Minibinder variants against a bacterial CENP-V/GFA domain-containing protein

The target is a bacterial CENP-V/GFA domain-containing protein: MPYTGSCHCSAVTFTVAADAPTEAMSCNCSHCRRKGFLLTFVPADQFTLDSGADKLTDYQFYKHKITHQFCTVCGCQAFAQGKGPDGSTMQAINLRCVPSVDLDALSIKKVDGASF

The starting minibinder is: GGGDDYASPEDLEILKEVVKAVFSKKKPSPKYSKKEVRVSKKLVEKIIEAISDESKFIRRVISHVLRRLRGKVLEASEIMWYLMMYFMIHGHD

Backbone model:
């Protein structure tokens, strides 16, 4: 069952061709701790940007390997892009932007990304 | 035993499944995802041996991450998240 998500103002919308996850990662790195992300990872071939490509801006820091993409209208970051083990593109999905996910039911896995 | 020189067969099976899931970009079997793994020195050594056929880059990343987790007891899903995060940072360039 696919799930959909958006930034707060709905200018940026997307679909993930997978079941909504029951687990999420919470990373303590400087960016994630400020934004409060609850993340899952999906391969790029499961991800479709439905609208708002012209409303996205990119942000990169640390080694410039992860491209954080946020809405230029509302500032919300619905997803980020990086590379997986095989070099293919992976999407990190901000589950706070997926209305069908019950955030209180998620199993939260804390990851010490700041130490890496 | 529970010491750093011991790796239970169950922990080894679970961690092998986690590594396999990372390469397939899929979750481990639900059977394992909540199971806790003691990341001992011996367990790390056995995993590095088990992936000896992988590229130098992949072996280095897995070894690096698992050595940083050594001494911890973590759910299989948590270990998978650390591996995925680290691969995304370094890429396959």
């Amino acid at each position: 069952m696919p799930y959909t998500g958006s930034c707060h103002c709905s200018a940026v919308t997307f679909t993930v061709a997978a079941d909504a996850p029951t687990e999420a990662m919470s990373c303590n790195c400087s960016h994630c701790r400020r934004k409060g992300f609850l993340l899952t990872f999906v391969p790029a071939d499961q991800f479709t940007l439905d609208s708002g490509a012209d409303k996205l801006t990119d942000y990169q820091f640390y080694k410039h390997k992860i491209t954080h993409q946020f809405c230029t209208v509302c500032g919300c970051q619905a997803f980020a892009q990086g590379k997986g083990p095989d070099g293919s593109t992976m999407q990190a999905i901000n589950l706070r932007c997926v209305p069908s996910v019950d955030l209180d039911a998620l199993s939260i896995k804390k990851v010490d990304g700041a130490s890496f | 035993g529970g010491g750093d020189d011991y790796a239970s067969p169950e922990d080894l099976e679970i961690l092998k499944e986690v590594v396999k899931a990372v390469f397939s970009k899929k979750k481990p079997s639900p059977k394992y995802s909540k199971k806790e793994v003691r990341v001992s020195k011996k367990l790390v050594e056995k995993i590095i041996e088990a992936i000896s056929d992988e590229s130098k880059f992949i072996r280095r990343v897995i070894s690096h991450v698992l050595r940083r987790l050594r001494g911890k007891v973590l759910e299989a899903s948590e270990i998978m998240w650390y591996l995925m995060m680290y691969f995304m940072i370094h890429g396959h360039d």

All structures and binding outcomes here are computed predictions, and none has been checked by experiment.

When M85A+Y86M is introduced into the starting design, our first parent, predicted binding is essentially unchanged. Both positions lie in binder helix 4. M85 rests on target V111, G113 and F116, whereas alanine only grazes target M25 and F41; position 86 stays on F116. The binder shifts, bringing its F57 and R60 onto target F116, which may offset the lost contacts. We keep the parent.

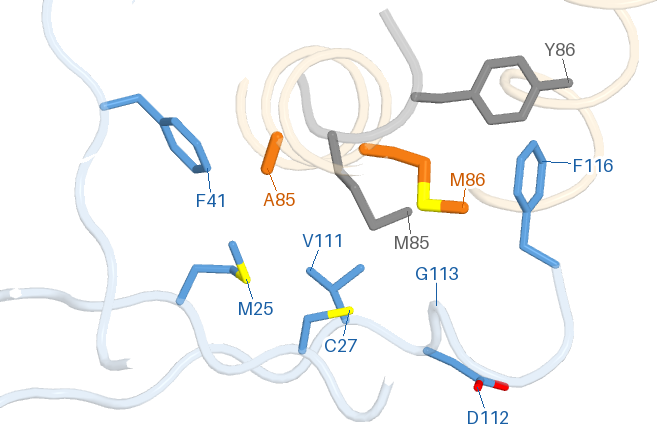
M85A+Y86M near target M25, F41, V111 and F116, with old side chains gray, new ones orange and target residues blue. Each close-up shows one of several predicted models, with close polar atoms joined by dashes; the text follows the consensus of the predictions, so the two can differ.

The M88A+I89V variant's engagement with the target is predicted to fade, so the parent stays. Further along helix 4, M88 lies against target F41 and G82, and I89 against target Y62. The variant cannot be placed reliably. Shortening both side chains presumably gives up hydrophobic packing, though we cannot say which matters more.

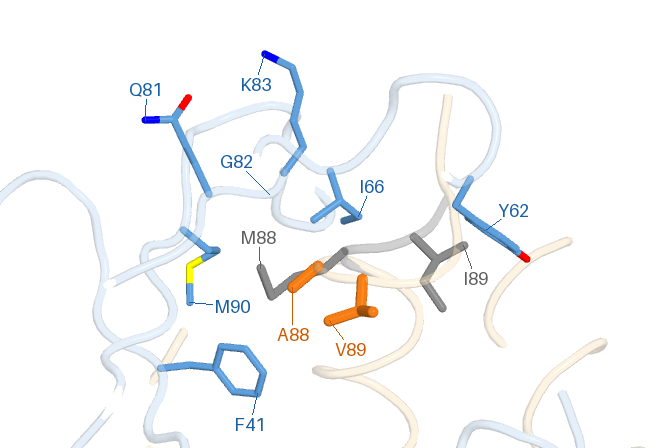
M88A+I89V with target F41, Y62 and G82.

The K25H+S33N variant keeps about the same predicted affinity and is not adopted. Both mutations are in binder loops. Histidine still touches target M90 but lacks the lysine's salt bridge to target D86 and hydrogen bond to S88, while N33 just brushes target E23. Those polar bonds appear dispensable, perhaps because water competes for them.

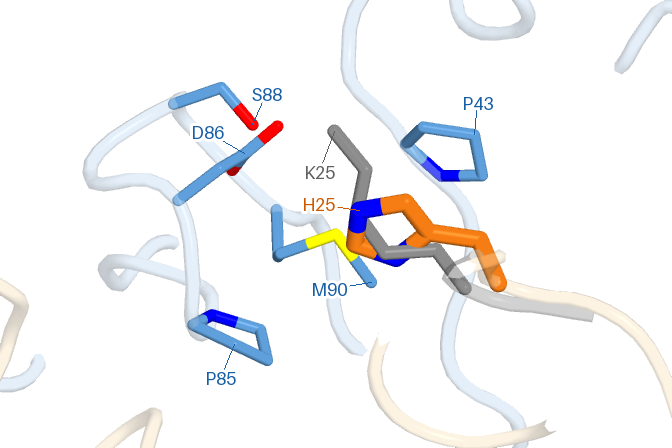
K25H beside target D86, S88 and M90.

The W81F variant, modelled in complex with the target, is seemingly a stronger binder. The helix 4 tryptophan contacts target M25, T40, F41 and K109; phenylalanine trades T40 for E23 and A24 and keeps the rest. The smaller ring probably seats better against these strands, even though binder H92 loses its contacts with target P85 and D86. W81F is carried forward.

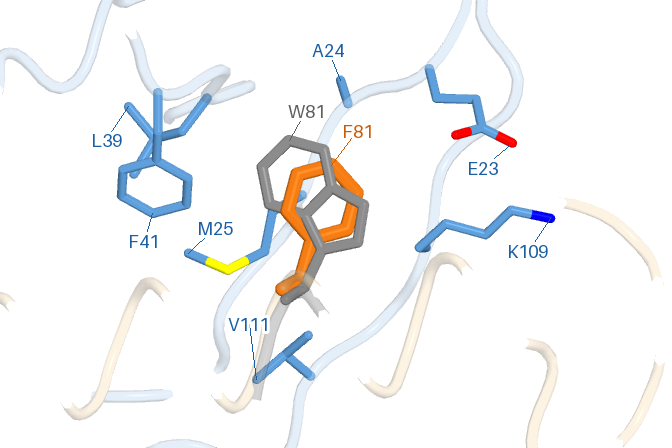
W81F among target E23, A24, M25, F41 and K109.

Variant F23L+E78T behaves in the prediction as a greatly improved binder and becomes the parent. In helix 1, leucine meets target P85 as phenylalanine does. In helix 4, the glutamate lying against target K109 gives way to a threonine that only skims K109, K110 and V111. Binder M88 gains target Q81, while binder M85 leaves target F116. These modest changes do not explain so large a gain, and neither mutation can take the credit alone.

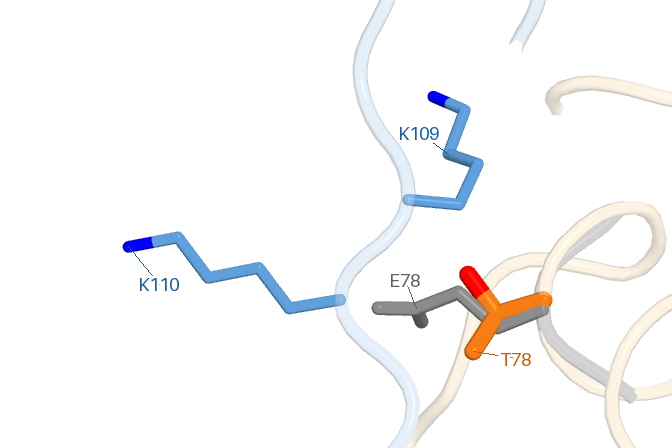
E78T next to target K109 and K110.

With I58V introduced into this parent, modelled binding is left much as it was. The helix 3 valine sits more fully on target P85 than isoleucine does, and binder K25 and S77 pick up target P43 and K109, respectively. The added contacts bring no clear benefit, and I58 stays.

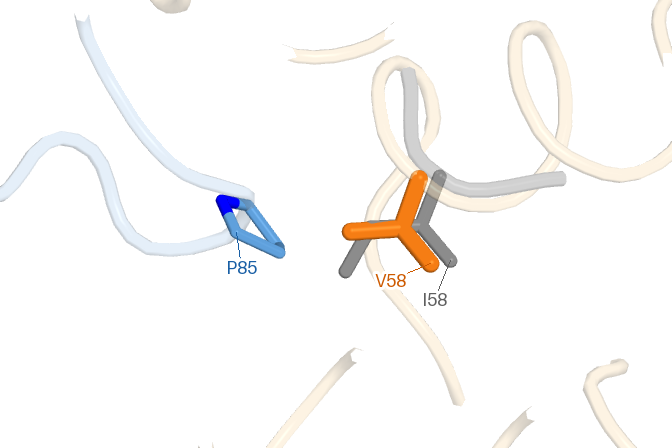
I58V and target P85.

The R68K variant's computed engagement holds steady. In helix 3, arginine lies on target F116 and donates a hydrogen bond to the backbone of target S115. Lysine preserves only the packing, which suggests that the hydrogen bond contributes little. The parent is unchanged.

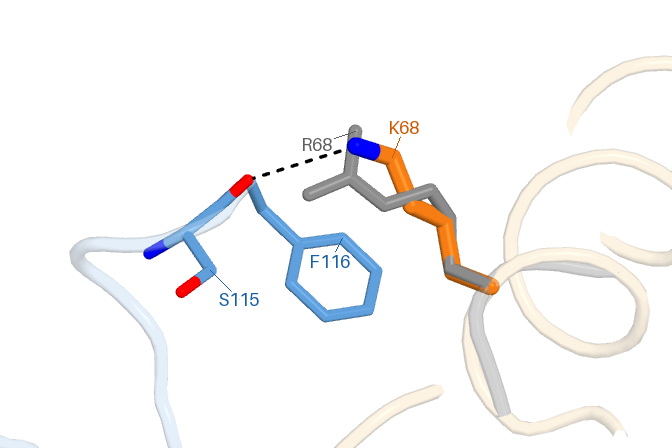
R68K alongside target S115 and F116.

The F81D+Y82R variant loses a great deal of predicted affinity and is dropped. In the parent, F81 covers the patch around target M25 and F41, while Y82 lies over target V111, D112 and F116 and hydrogen-bonds to the D112 backbone. No trustworthy arrangement emerges for the variant. A likely cause is the cost of stripping water from charged groups placed where aromatic rings were packed.

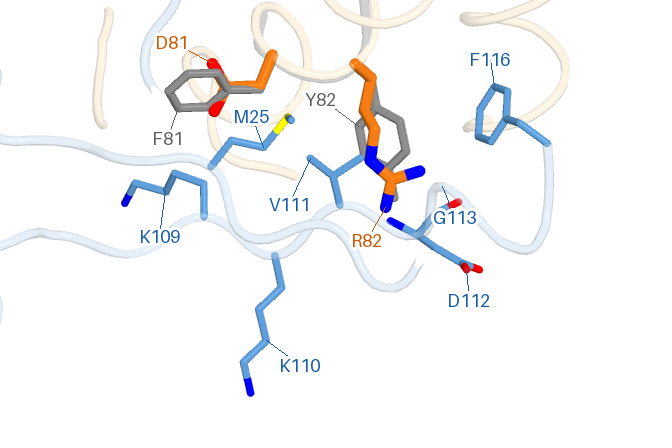
F81D+Y82R laid onto the parent's pose, with target M25, V111, D112 and F116.

Modelled with the target, F81R+I89L appears to be a far weaker binder, and we keep the parent. Again the placement is too uncertain to read new contacts. Arginine probably suits the nonpolar surface of target M25 and F41 no better than aspartate does, although replacing binder I89, which contacts target Y62, may also contribute.

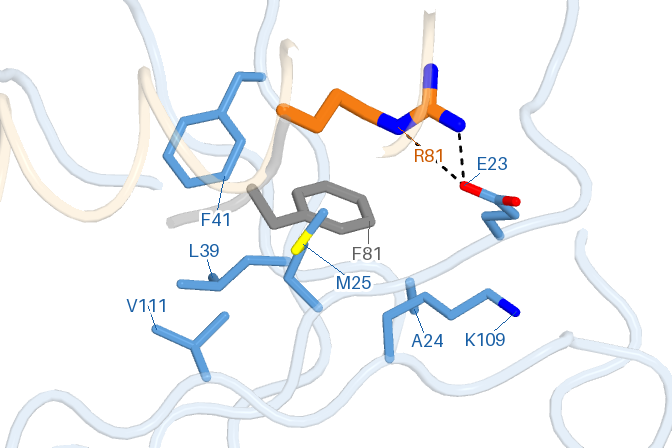
F81R with target E23, M25, F41 and K109.

Variant F81L+M85I is predicted to be a badly compromised binder and is set aside. L81 keeps target M25, F41 and K109 and adds V111, but loses E23 and A24. I85 touches target F41 in place of M25, V111 and G113. Further along, binder I89 moves from target Y62 to H64 and K65. Both mutations preserve hydrophobicity, so side-chain shape seems to matter too.

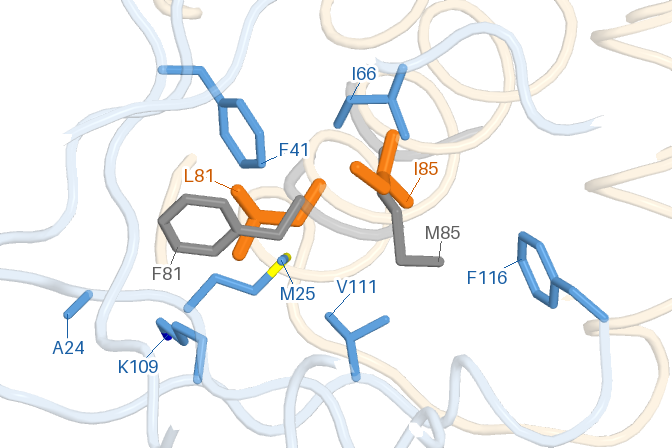
F81L+M85I among target A24, M25, F41 and V111.

When F81Y+F87Y is introduced, predicted binding weakens, and both phenylalanines stay. Each helix 4 ring gains a hydroxyl. Y87 remains on target P85, while Y81 loses target A24 and hydrogen-bonds to target E23, which gives up its bond to binder S77. The new hydrogen bond may merely replace an old one at some cost in packing, but a penalty from Y87 cannot be excluded.

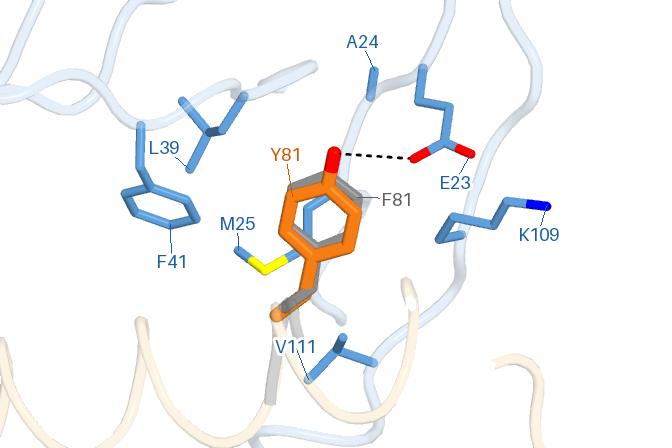
F81Y near target E23, A24, M25 and F41.

The S77E+M85S variant's engagement is expected to fall sharply, so it is not kept. E77 loses the serine's hydrogen bond to target E23 and puts a like charge nearby. S85 retains target M25 but not V111 or G113, and binder R68 leaves target S115 and F116 for a salt bridge with D112. Since alanine at 85 is tolerated in an earlier background, lost bulk may matter less than serine's polarity or the charge at 77.

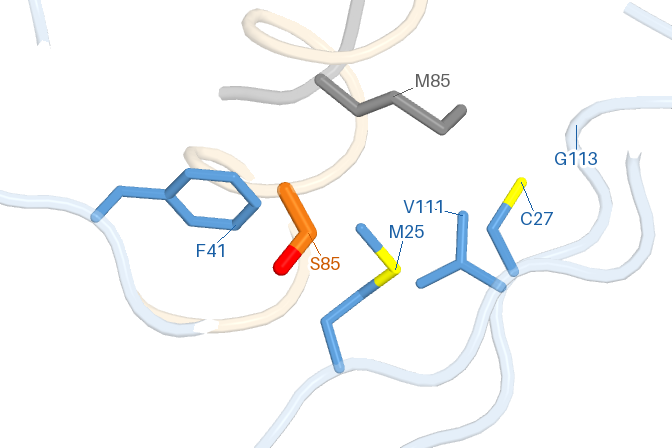
M85S with target M25, V111 and G113.

The K25T+F81I variant suffers a large loss of predicted affinity, leaving the parent in place. T25 gives up the bonds to target D86 and S88, but so does histidine at this position without evident harm. Suspicion therefore falls on I81, which gains target V111 but no longer reaches E23, A24 or F41. A beta-branched side chain is probably a poor substitute for the flat ring.

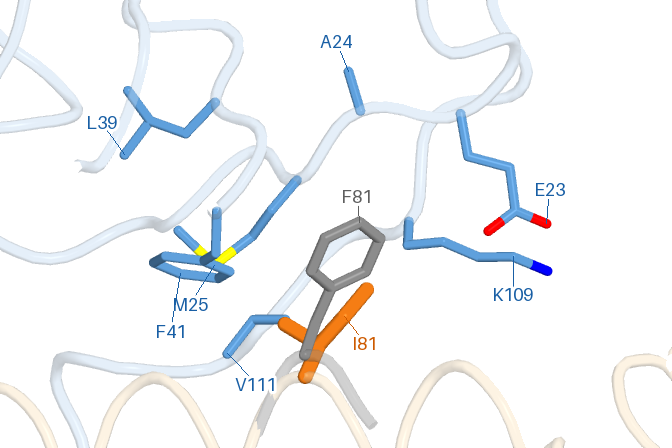
F81I amid target E23, A24, M25, F41 and V111.

The M80Y+Y86M variant looks like a stronger binder in the modelled complex and becomes the parent. In helix 4, M80 has no consistent target contact and Y80 only grazes target F41, while M86 takes over the tyrosine's contact with target F116. Elsewhere, binder K27 now hydrogen-bonds to target T40 and the F41 backbone, and binder I89 gains target K63. The benefit may be indirect, and neither mutation is tested alone.

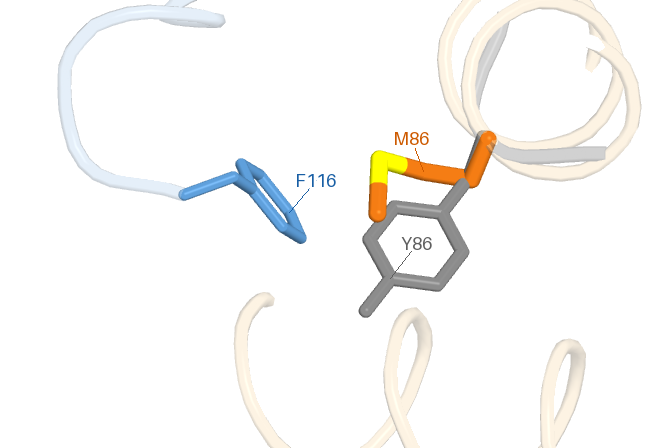
Y86M beside target F116.

Variant M86I behaves as the parent's equal in the prediction, and M86 is retained. Isoleucine lies against target F116 as methionine and tyrosine do, so this position seems to accept hydrophobic side chains of quite different shapes.

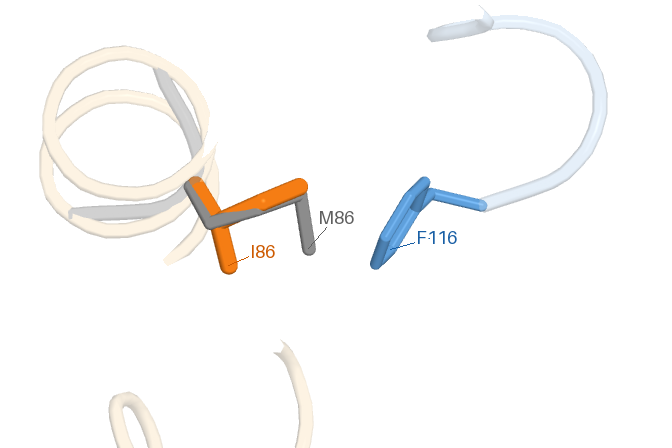
M86I beside target F116.

Introducing Y80I+F81L greatly weakens predicted binding, and the variant is discarded. I80 makes no lasting contact, and L81 holds on to target M25 alone. Binder K27 loses its hydrogen bonds to target T40 and F41, and binder I58 comes off target P85. This again fits a preference for a ring at 81, though losing Y80 may add to the damage.

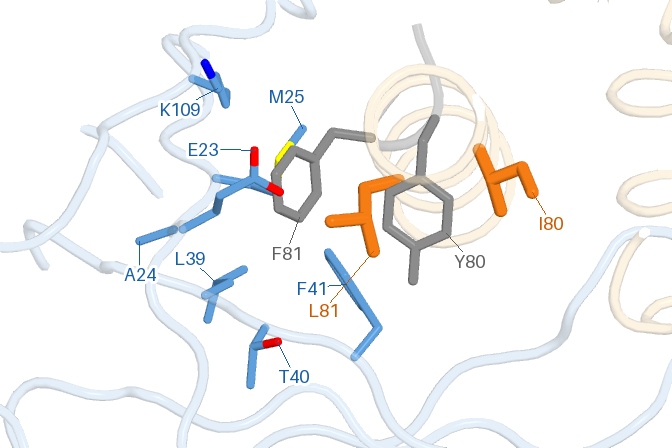
Y80I+F81L with target M25, T40, F41 and K109.

The F81N+M88Y variant's modelled engagement drops steeply, so the parent stands. N81 keeps target M25 and hydrogen-bonds to the F41 backbone but gives up E23, A24 and K109. Y88 retains most of the methionine's partners, losing target Q81. The binder also shifts, taking its L23 off target P85. Lost ring packing at 81, a more rigid side chain at 88, or both could be responsible.

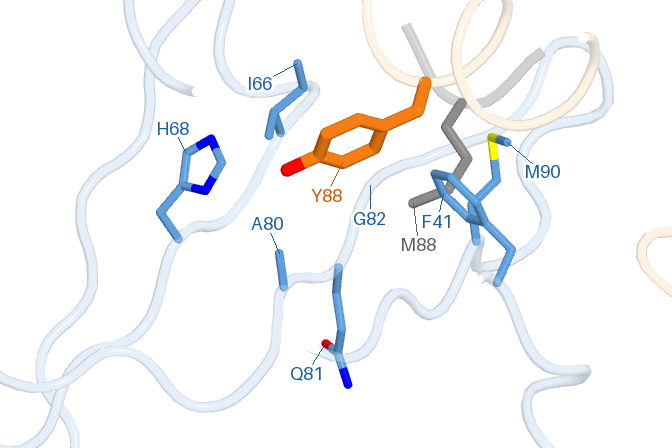
M88Y among target F41, I66, Q81, G82 and M90.

The S33K+H90E variant keeps its predicted affinity and is not taken forward. Loop residue K33 meets target E23 more fully than serine does, and E90 in helix 4 adds a salt bridge to the existing contact with target K63. The charges are complementary, but desolvation may cancel what they offer.

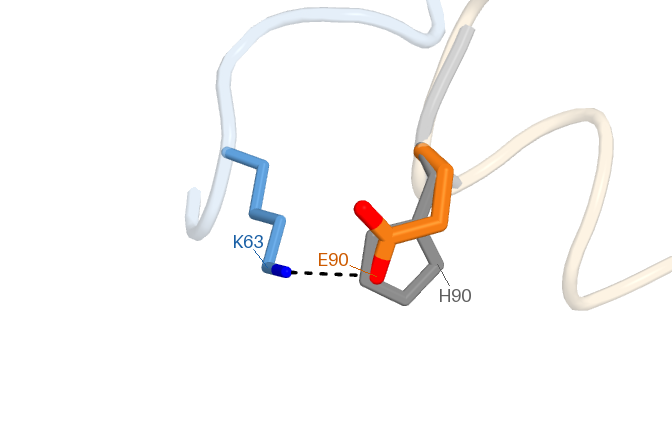
H90E and target K63.

The T78W+I89L variant, modelled on the target, is seemingly a much weaker binder and is rejected. W78 leans on target K109, while L89 leaves target Y62 and K63 and makes a backbone hydrogen bond with H64. Binder R68 also loses target S115 and F116, and binder Y82 its packing against target D112. Either the bulky indole or the altered branching at 89 could unsettle helix 4.

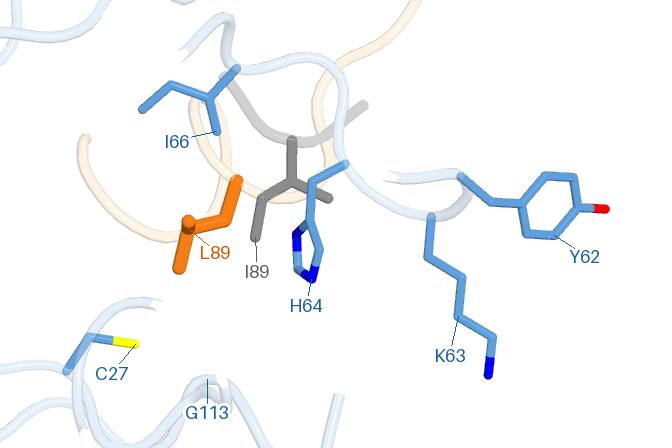
I89L near target Y62, K63 and H64.

The best design carries F23L+E78T+M80Y+W81F+Y86M and is predicted to bind far better than the start, with a confidently modelled interface: GGGDDYASPEDLEILKEVVKAVLSKKKPSPKYSKKEVRVSKKLVEKIIEAISDESKFIRRVISHVLRRLRGKVLEASTIYFYLMMMFMIHGHD

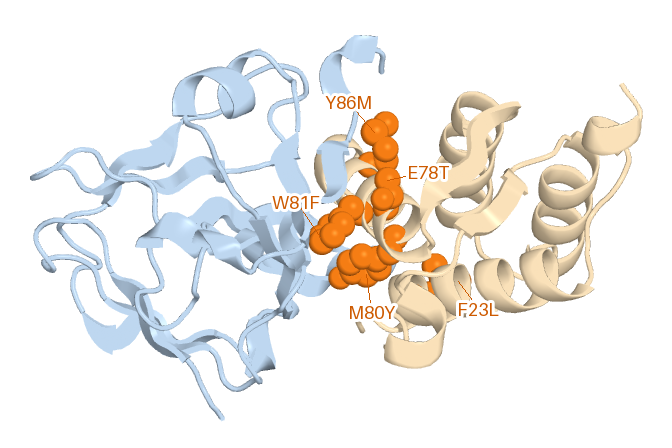
The final complex, with the target pale blue, the binder pale orange and the side chains of F23L+E78T+M80Y+W81F+Y86M as orange spheres.

The predictions favor a binder that lays a closely fitted hydrophobic helix across target M25, F41, V111 and F116. The clearest preference is for phenylalanine at binder position 81: it beats tryptophan directly, and every replacement loses, although always alongside another mutation. Around it, the favored design keeps aromatic Y82 on target V111 and F116, flexible M85 and M88 on the target strands, and I89 on target Y62. Binder L23 with T78, and Y80 with M86, are favored as pairs.

There is more latitude at binder positions 58 and 86 for the hydrophobic residues tried, and at 25, 33, 68 and 90, where polar contacts can come or go with little predicted effect. The changes to avoid, bearing in mind that each comes from a paired mutation, are charged, polar or aliphatic replacements for F81, glutamate at 77, tryptophan at 78, arginine at 82, serine or isoleucine at 85, and reshaping of M88 or I89.